The surface this binder covers, on a carboxypeptidase regulatory-like domain-containing protein from Euzebya, joins a helical stretch rich in nonpolar side chains to neighbouring strands and loops dotted with charges. All structures here are predicted, and every change in binding is a model's judgement rather than a measurement.

Target sequence: MKDLTDDQLLAVLGEALRLSEPVPDAVRDMARGALAWRTIDAELAAITSDSAVEGLVGVRGTAVARTVLFTAGEVEVELTVASTTTDAEGRSRLTLSGQVVPEARVSVRIQHREGETLVTSDEFGAFAAVDVPRGPARVLLDLPDGPVVTEAVTL

Starting minibinder, 75 residues: SKEVIKKLLKSEAFQELAKKNKAIGDFKKALEEDDIEPVIEFFQSPAGRIFFDALEIYNPELFEPLLDRIKEILQ

Structure prediction before any mutation:
Amino acid sequence: MKDLTDDQLLAVLGEALRLSEPVPDAVRDMARGALAWRTIDAELAAITSDSAVEGLVGVRGTAVARTVLFTAGEVEVELTVASTTTDAEGRSRLTLSGQVVPEARVSVRIQHREGETLVTSDEFGAFAAVDVPRGPARVLLDLPDGPVVTEAVTL
Amino acid sequence: SKEVIKKLLKSEAFQELAKKNKAIGDFKKALEEDDIEPVIEFFQSPAGRIFFDALEIYNPELFEPLLDRIKEILQ
């Protein structure tokens, strides 16, 4: 058994972008993008609130954990940057916590420049992901009524 | 440069997506015909947001030239 269509599409993309050997990271990144386009039929959860835009007041020096809310119909997704650490290479690594409402135990894919982080929400709809890179990210949820994907947010 | 956009148009993955999704199909045709208004409409649609978000995350080399041109149009 094989995924014939995906293999053919990757080969065509590689040929169209083929300029040198070995396979560059840009070609690999495009192949991931092509596969991710399969979510194009998902319902979009738009940003409805982002504390980085609304609530960063310079009056006090205390940082507030960034929280972003997304909405698709009756579905709400909350995403919070719970902490930030630095790895051995000096890169920021984020810990995210999230909540889906109405509560459900579902697969959650956090898509980012390094690929995706797969987690499962608990029975109350809560989820967490560690070791997420900075940069644009989005959340894909396999809800009972169909897939929902959030707008990308730069973390 | 314009070579990145040609690579998108030649992509079999993009061509298949365009056949299955009307919004992607209209966008592909708009790129081929250099027709600005359907590009703007796509960028503002839910399908467009999903598409450009995927490019932003996974293919920034494709994303940046497209976004720059859309920004110029919207001025």

Each step edits the incumbent, the best binder so far.

Does changing phenylalanine 14 to isoleucine and proline 46 to alanine make the binder less sticky? Yes, it is predicted to be less sticky, so the start remains the incumbent. Position 14 has no steady target contact either way, and Ala46, like the proline, rests on target Leu44. The binder shifts, but these contacts do not explain the loss.

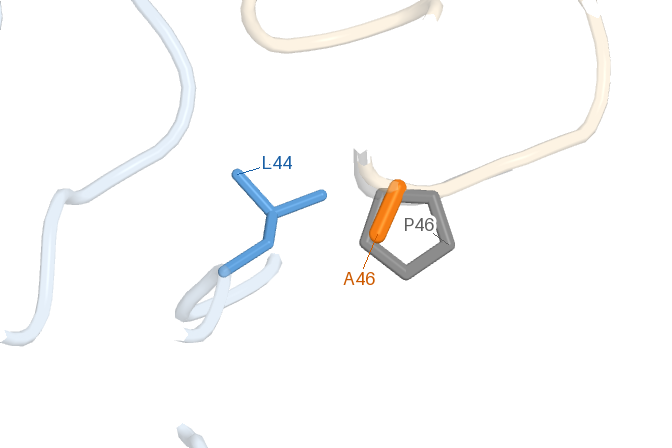
Proline 46 to alanine beside target Leu44, the old binder overlaid on the new pose, with the old side chain gray, the new orange and the target blue. Each close-up shows one of several predicted models, with close polar atoms joined by dashes; the text goes by what most predictions agree on, which may be fewer bonds.

Can glutamate 12 to methionine, with phenylalanine 51 to tyrosine, be regarded as beneficial? Yes, a benefit is predicted, and both are kept. In a shifted pose, Met12's backbone hydrogen-bonds to target Asp29, while position 51 leaves target Trp37. Since the new bond uses backbone, placement may matter more than methionine's chemistry.

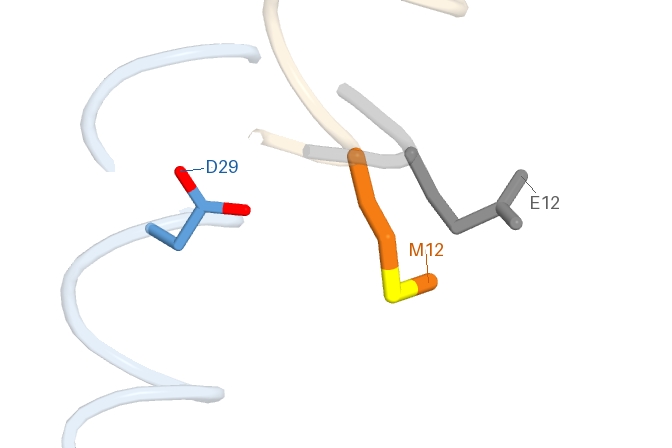
Glutamate 12 to methionine near target Asp29, with the old binder overlaid on the new pose.

Is arginine 49 to lysine, with asparagine 59 to aspartate, a downgrade? No, it is a predicted upgrade and becomes the incumbent. Lys49 preserves the salt bridge to target Glu151. Asp59 turns a hydrogen bond with target Arg32 into a salt bridge, which may help, though neither edit is tested alone.

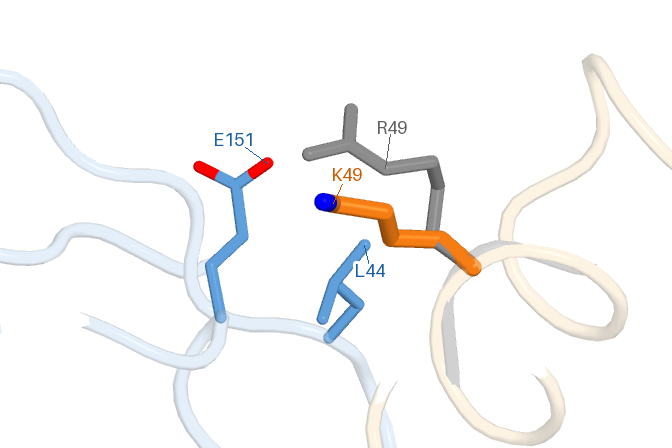
Arginine 49 to lysine beside target Leu44 and Glu151.

Does alanine 54 to glycine cost any binding? No, modelled binding improves, and the glycine stays. Both residues, in helix 5, only graze the target. Removing the methyl group probably lets neighbours settle closer: binder Tyr51 now meets target Trp37 and binder Ala13 meets target Met30, although some contacts, including binder Lys49's salt bridge, disappear.

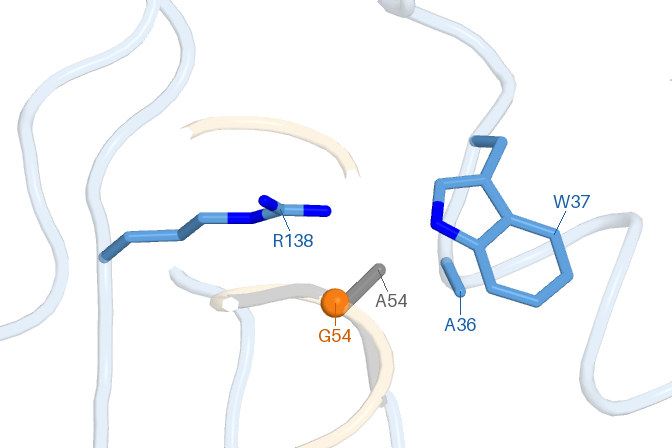
Alanine 54 to glycine near target Ala36, Trp37 and Arg138.

With isoleucine 50 to valine and aspartate 59 to proline, is the binder less sticky? Yes, far less in the prediction, and both are dropped. The model cannot place this variant reliably. Shortening Ile50 may loosen its fit against target Ile40, Leu44 and Val149, while proline cannot form a salt bridge with target Arg32 and may strain the binder's loop.

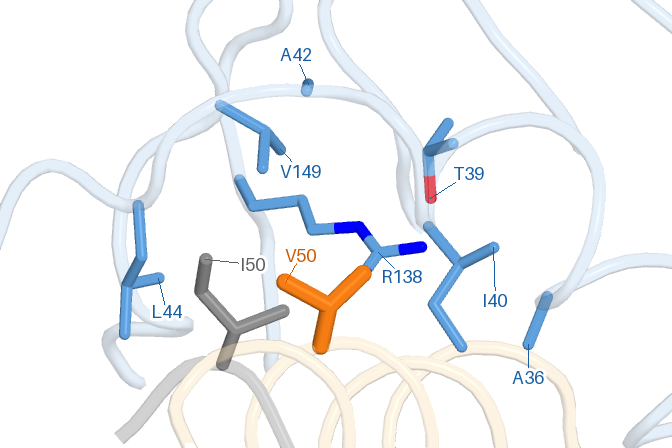
Isoleucine 50 to valine, with target Ile40, Leu44, Arg138 and Val149.

Do aspartate 53 to glutamate and tyrosine 58 to phenylalanine benefit engagement? No, the pair is computed to be detrimental and is discarded. The longer Glu53 brings its negative charge near target Glu151. Phe58, lacking the hydroxyl, loses the hydrogen bond to the backbone of target Gly115. Either could hurt.

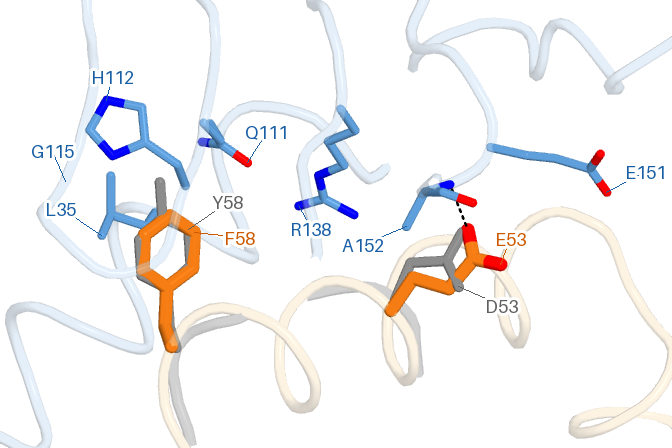
Aspartate 53 to glutamate and tyrosine 58 to phenylalanine, with target Gly115, Glu151 and Ala152.

Should methionine 12 to isoleucine, glutamate 16 to arginine, isoleucine 57 to leucine and tyrosine 58 to phenylalanine together count as a downgrade? Yes, a predicted downgrade, so the incumbent stands. Arg16 gains a salt bridge to target Asp6, and Ile12 and Leu57 still touch the target. However, hydrogen bonds from position 12 to target Asp29 and from 58 to target Gly115 vanish, perhaps outweighing the gains.

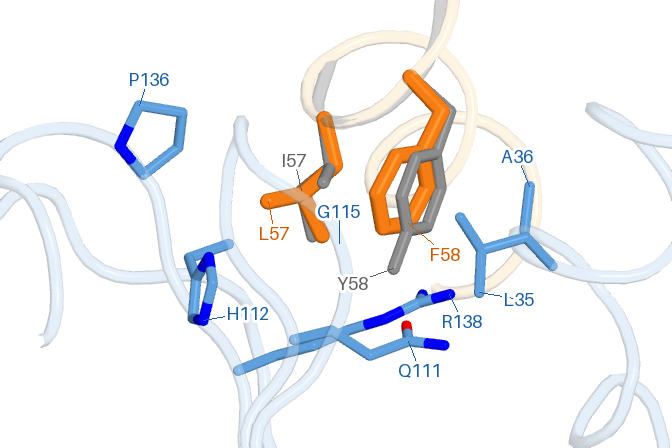
Isoleucine 57 to leucine and tyrosine 58 to phenylalanine among target Gln111, His112, Gly115 and Pro136.

Is there a cost to combining methionine 12 to glutamate, alanine 47 to lysine, tyrosine 51 to phenylalanine and aspartate 59 to asparagine? No, predicted binding rises, and all four carry forward. Where alanine only brushes target Ile40, Lys47 lies against it, bonds to its backbone and forms a salt bridge with target Asp41. The other edits restore starting residues, with neutral Asn59 still holding target Arg32 while removing a like charge near target Asp29. Better charge matching is plausible, but no edit can be singled out.

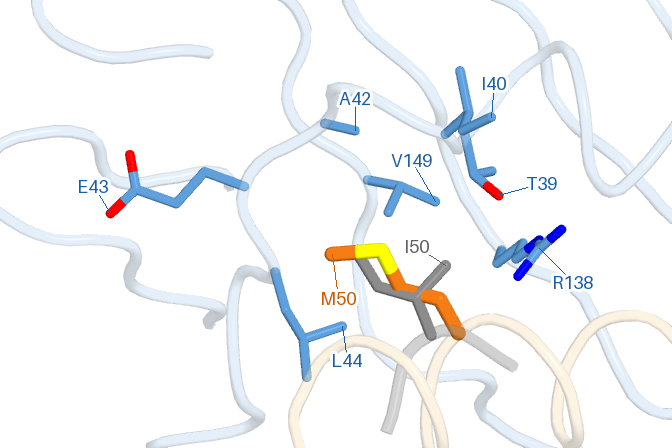
Methionine 12 to glutamate beside target Asp29 and Met30.

Do glutamate 12 to arginine and phenylalanine 51 to leucine reduce stickiness? Yes, the model expects a looser hold, and neither stays. Both positions keep their contacts, with target Asp29, Met30 and Trp37, so the cause is unclear. Leucine may suit the tryptophan less well than a flat aromatic ring does.

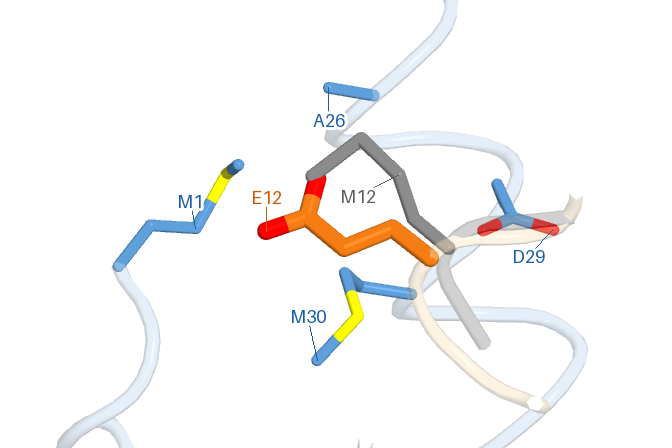
Glutamate 12 to arginine beside target Asp29 and Met30.

Is glutamate 12 to leucine, with phenylalanine 51 to asparagine, beneficial? No, it is predicted to be severely detrimental and is rejected. The binder shifts, and Leu12 loses the backbone bond to target Asp29. Asn51 still touches target Trp37 but no longer bonds to it, and a small polar amide is probably a poor partner for that large ring.

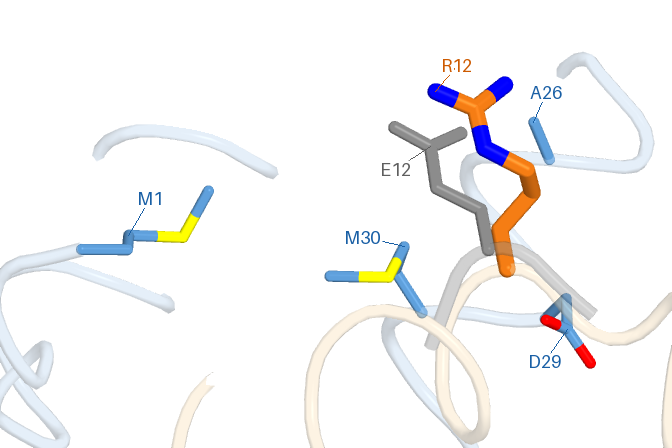
Glutamate 12 to leucine near target Asp29 and Met30.

Do glutamate 12 to proline, proline 46 to asparagine, glycine 54 to alanine and glutamate 56 to lysine amount to a downgrade? Yes, in the model they do, and the incumbent stays. Pro12, with no backbone amide hydrogen, loses the bond to target Asp29, and Lys56 loses the backbone bond to target Arg113. Asn46 keeps its contact with target Leu44. Ala54 presses on target Ala36, restoring the methyl whose removal helped earlier.

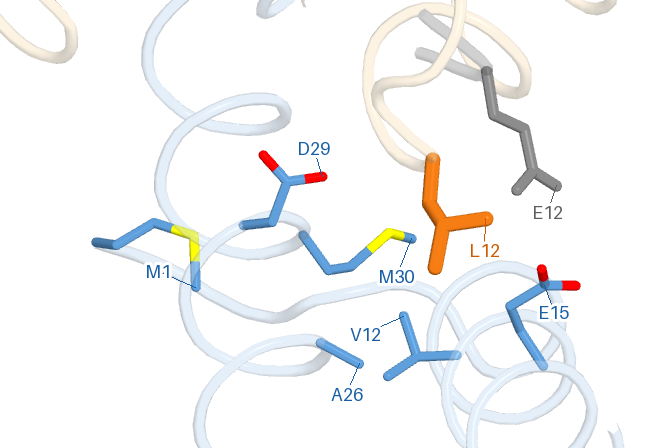
Glutamate 12 to proline beside target Asp29 and Met30.

Is the binder less sticky after isoleucine 57 to methionine and proline 60 to serine? Yes, its computed grip weakens, so both are set aside. Met57 gives up contact with target His112 and the backbone bond to target Arg113, which Ser60 scarcely reaches. Branched isoleucine and rigid proline may hold this region in shape better.

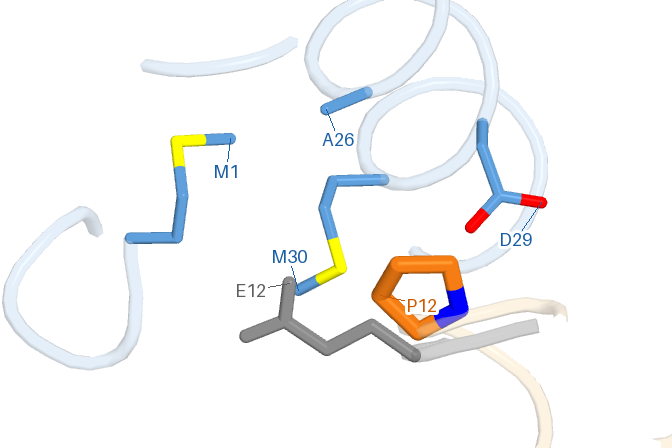
Isoleucine 57 to methionine and proline 60 to serine near target His112, Arg113 and Pro136.

Does asparagine 21 to glutamine help engagement? No, it does large predicted harm and is not kept. In a binder loop, Asn21 hydrogen-bonds to target Asp41, whereas Gln21 merely skims target Ile40. Binder Asn59 also loses its bond to target Arg32. The amide is the same but one carbon farther out, suggesting that exact reach matters.

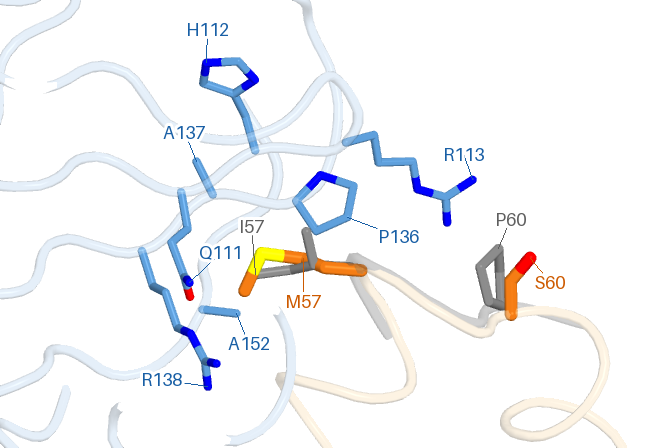
Asparagine 21 to glutamine near target Ile40, with the old binder overlaid on the new pose.

Is the variant with glutamate 12 to aspartate, glutamate 16 to isoleucine, phenylalanine 51 to tyrosine and glutamate 61 to glutamine a downgrade? Yes, it is modelled as one and is dropped. Asp12 loses the bond to target Asp29, Ile16 the salt bridge to target Lys2, and Tyr51 its hold on target Trp37. Position 61 hardly participates either way. Tyr51 belongs to an earlier winner, so it cannot simply be blamed.

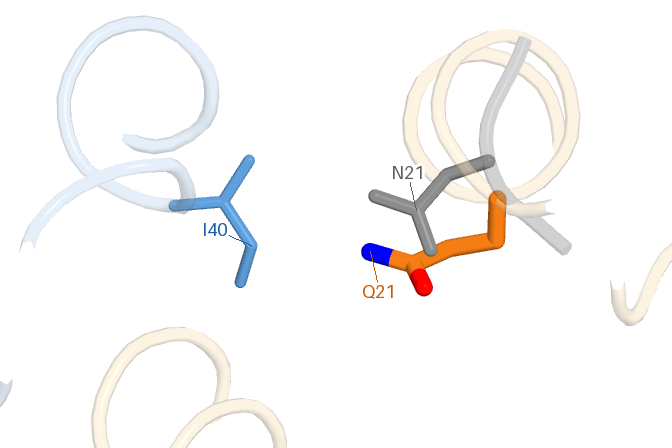
Glutamate 12 to aspartate and glutamate 16 to isoleucine, with target Lys2, Asp29 and Met30.

Does proline 60 to methionine cost anything? No, predicted binding holds about level, and the incumbent is retained. Proline leans on target Arg113 while methionine hardly meets it, suggesting that this contact contributes little.

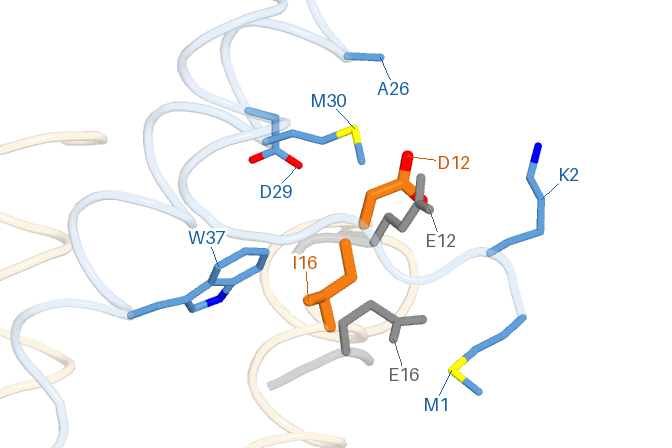
Proline 60 to methionine beside target Arg113.

Do aspartate 53 to valine and tyrosine 58 to histidine leave the binder less sticky? Yes, much less by prediction, and both are rejected. Valine's side chain cannot bond to the backbone of target Ala152 as aspartate's does. The shorter His58 bonds to target Gln111 instead of the backbone of target His112 and Gly115. Losing these backbone anchors is a likely cause.

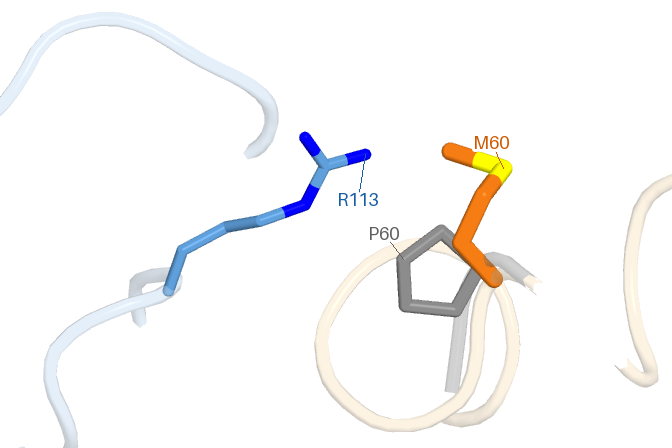
Aspartate 53 to valine and tyrosine 58 to histidine, with target Gln111, His112, Gly115 and Ala152.

The best design comes from the ninth step and is predicted to bind far better than the start. Its net edits are alanine 47 to lysine, arginine 49 to lysine and alanine 54 to glycine.

Final sequence: SKEVIKKLLKSEAFQELAKKNKAIGDFKKALEEDDIEPVIEFFQSPKGKIFFDGLEIYNPELFEPLLDRIKEILQ

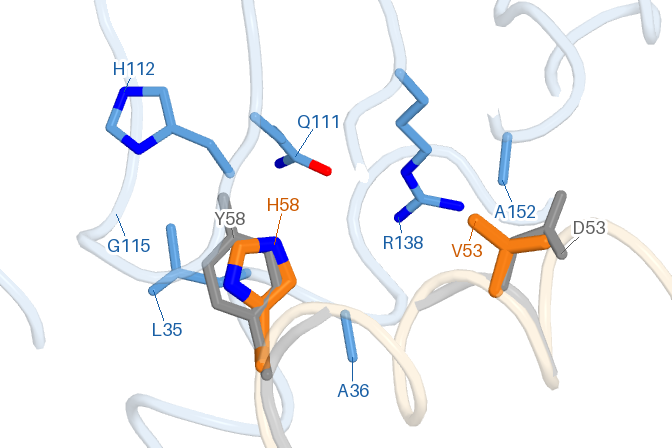

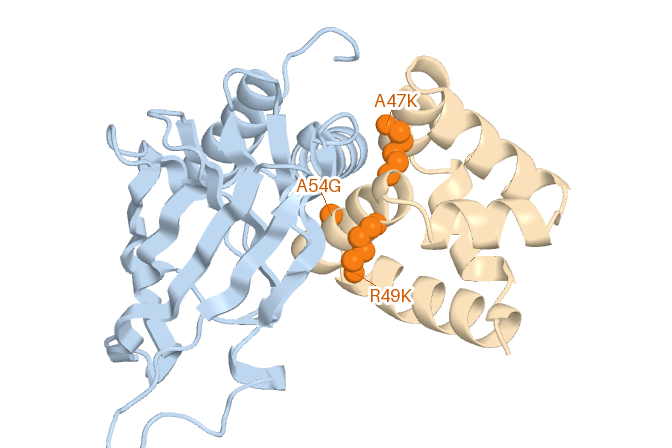

The final complex, target pale blue and binder pale orange, with side chains that differ from the start as orange spheres.

The predictions favor a nonpolar centre built on binder helix 5: Ile50 against target Ile40, Leu44 and Val149, Phe51 against target Trp37, and Ile57 against target His112 and Pro136, with glycine at 54 leaving room. Around it they favor polar side chains of the right length: binder Tyr58 and Asp53 reaching target backbone, Asn21 and Lys47 meeting target Asp41, and Asn59 meeting target Arg32. Position 12 appears to serve largely through its backbone, and position 60 tolerates methionine.

They disfavor lengthening Asn21 or restoring the methyl at 54. Less certainly, because the edits come in groups, they also disfavor replacing Tyr58, Asp53, Ile50 or Ile57, and giving up the aromatic ring at 51.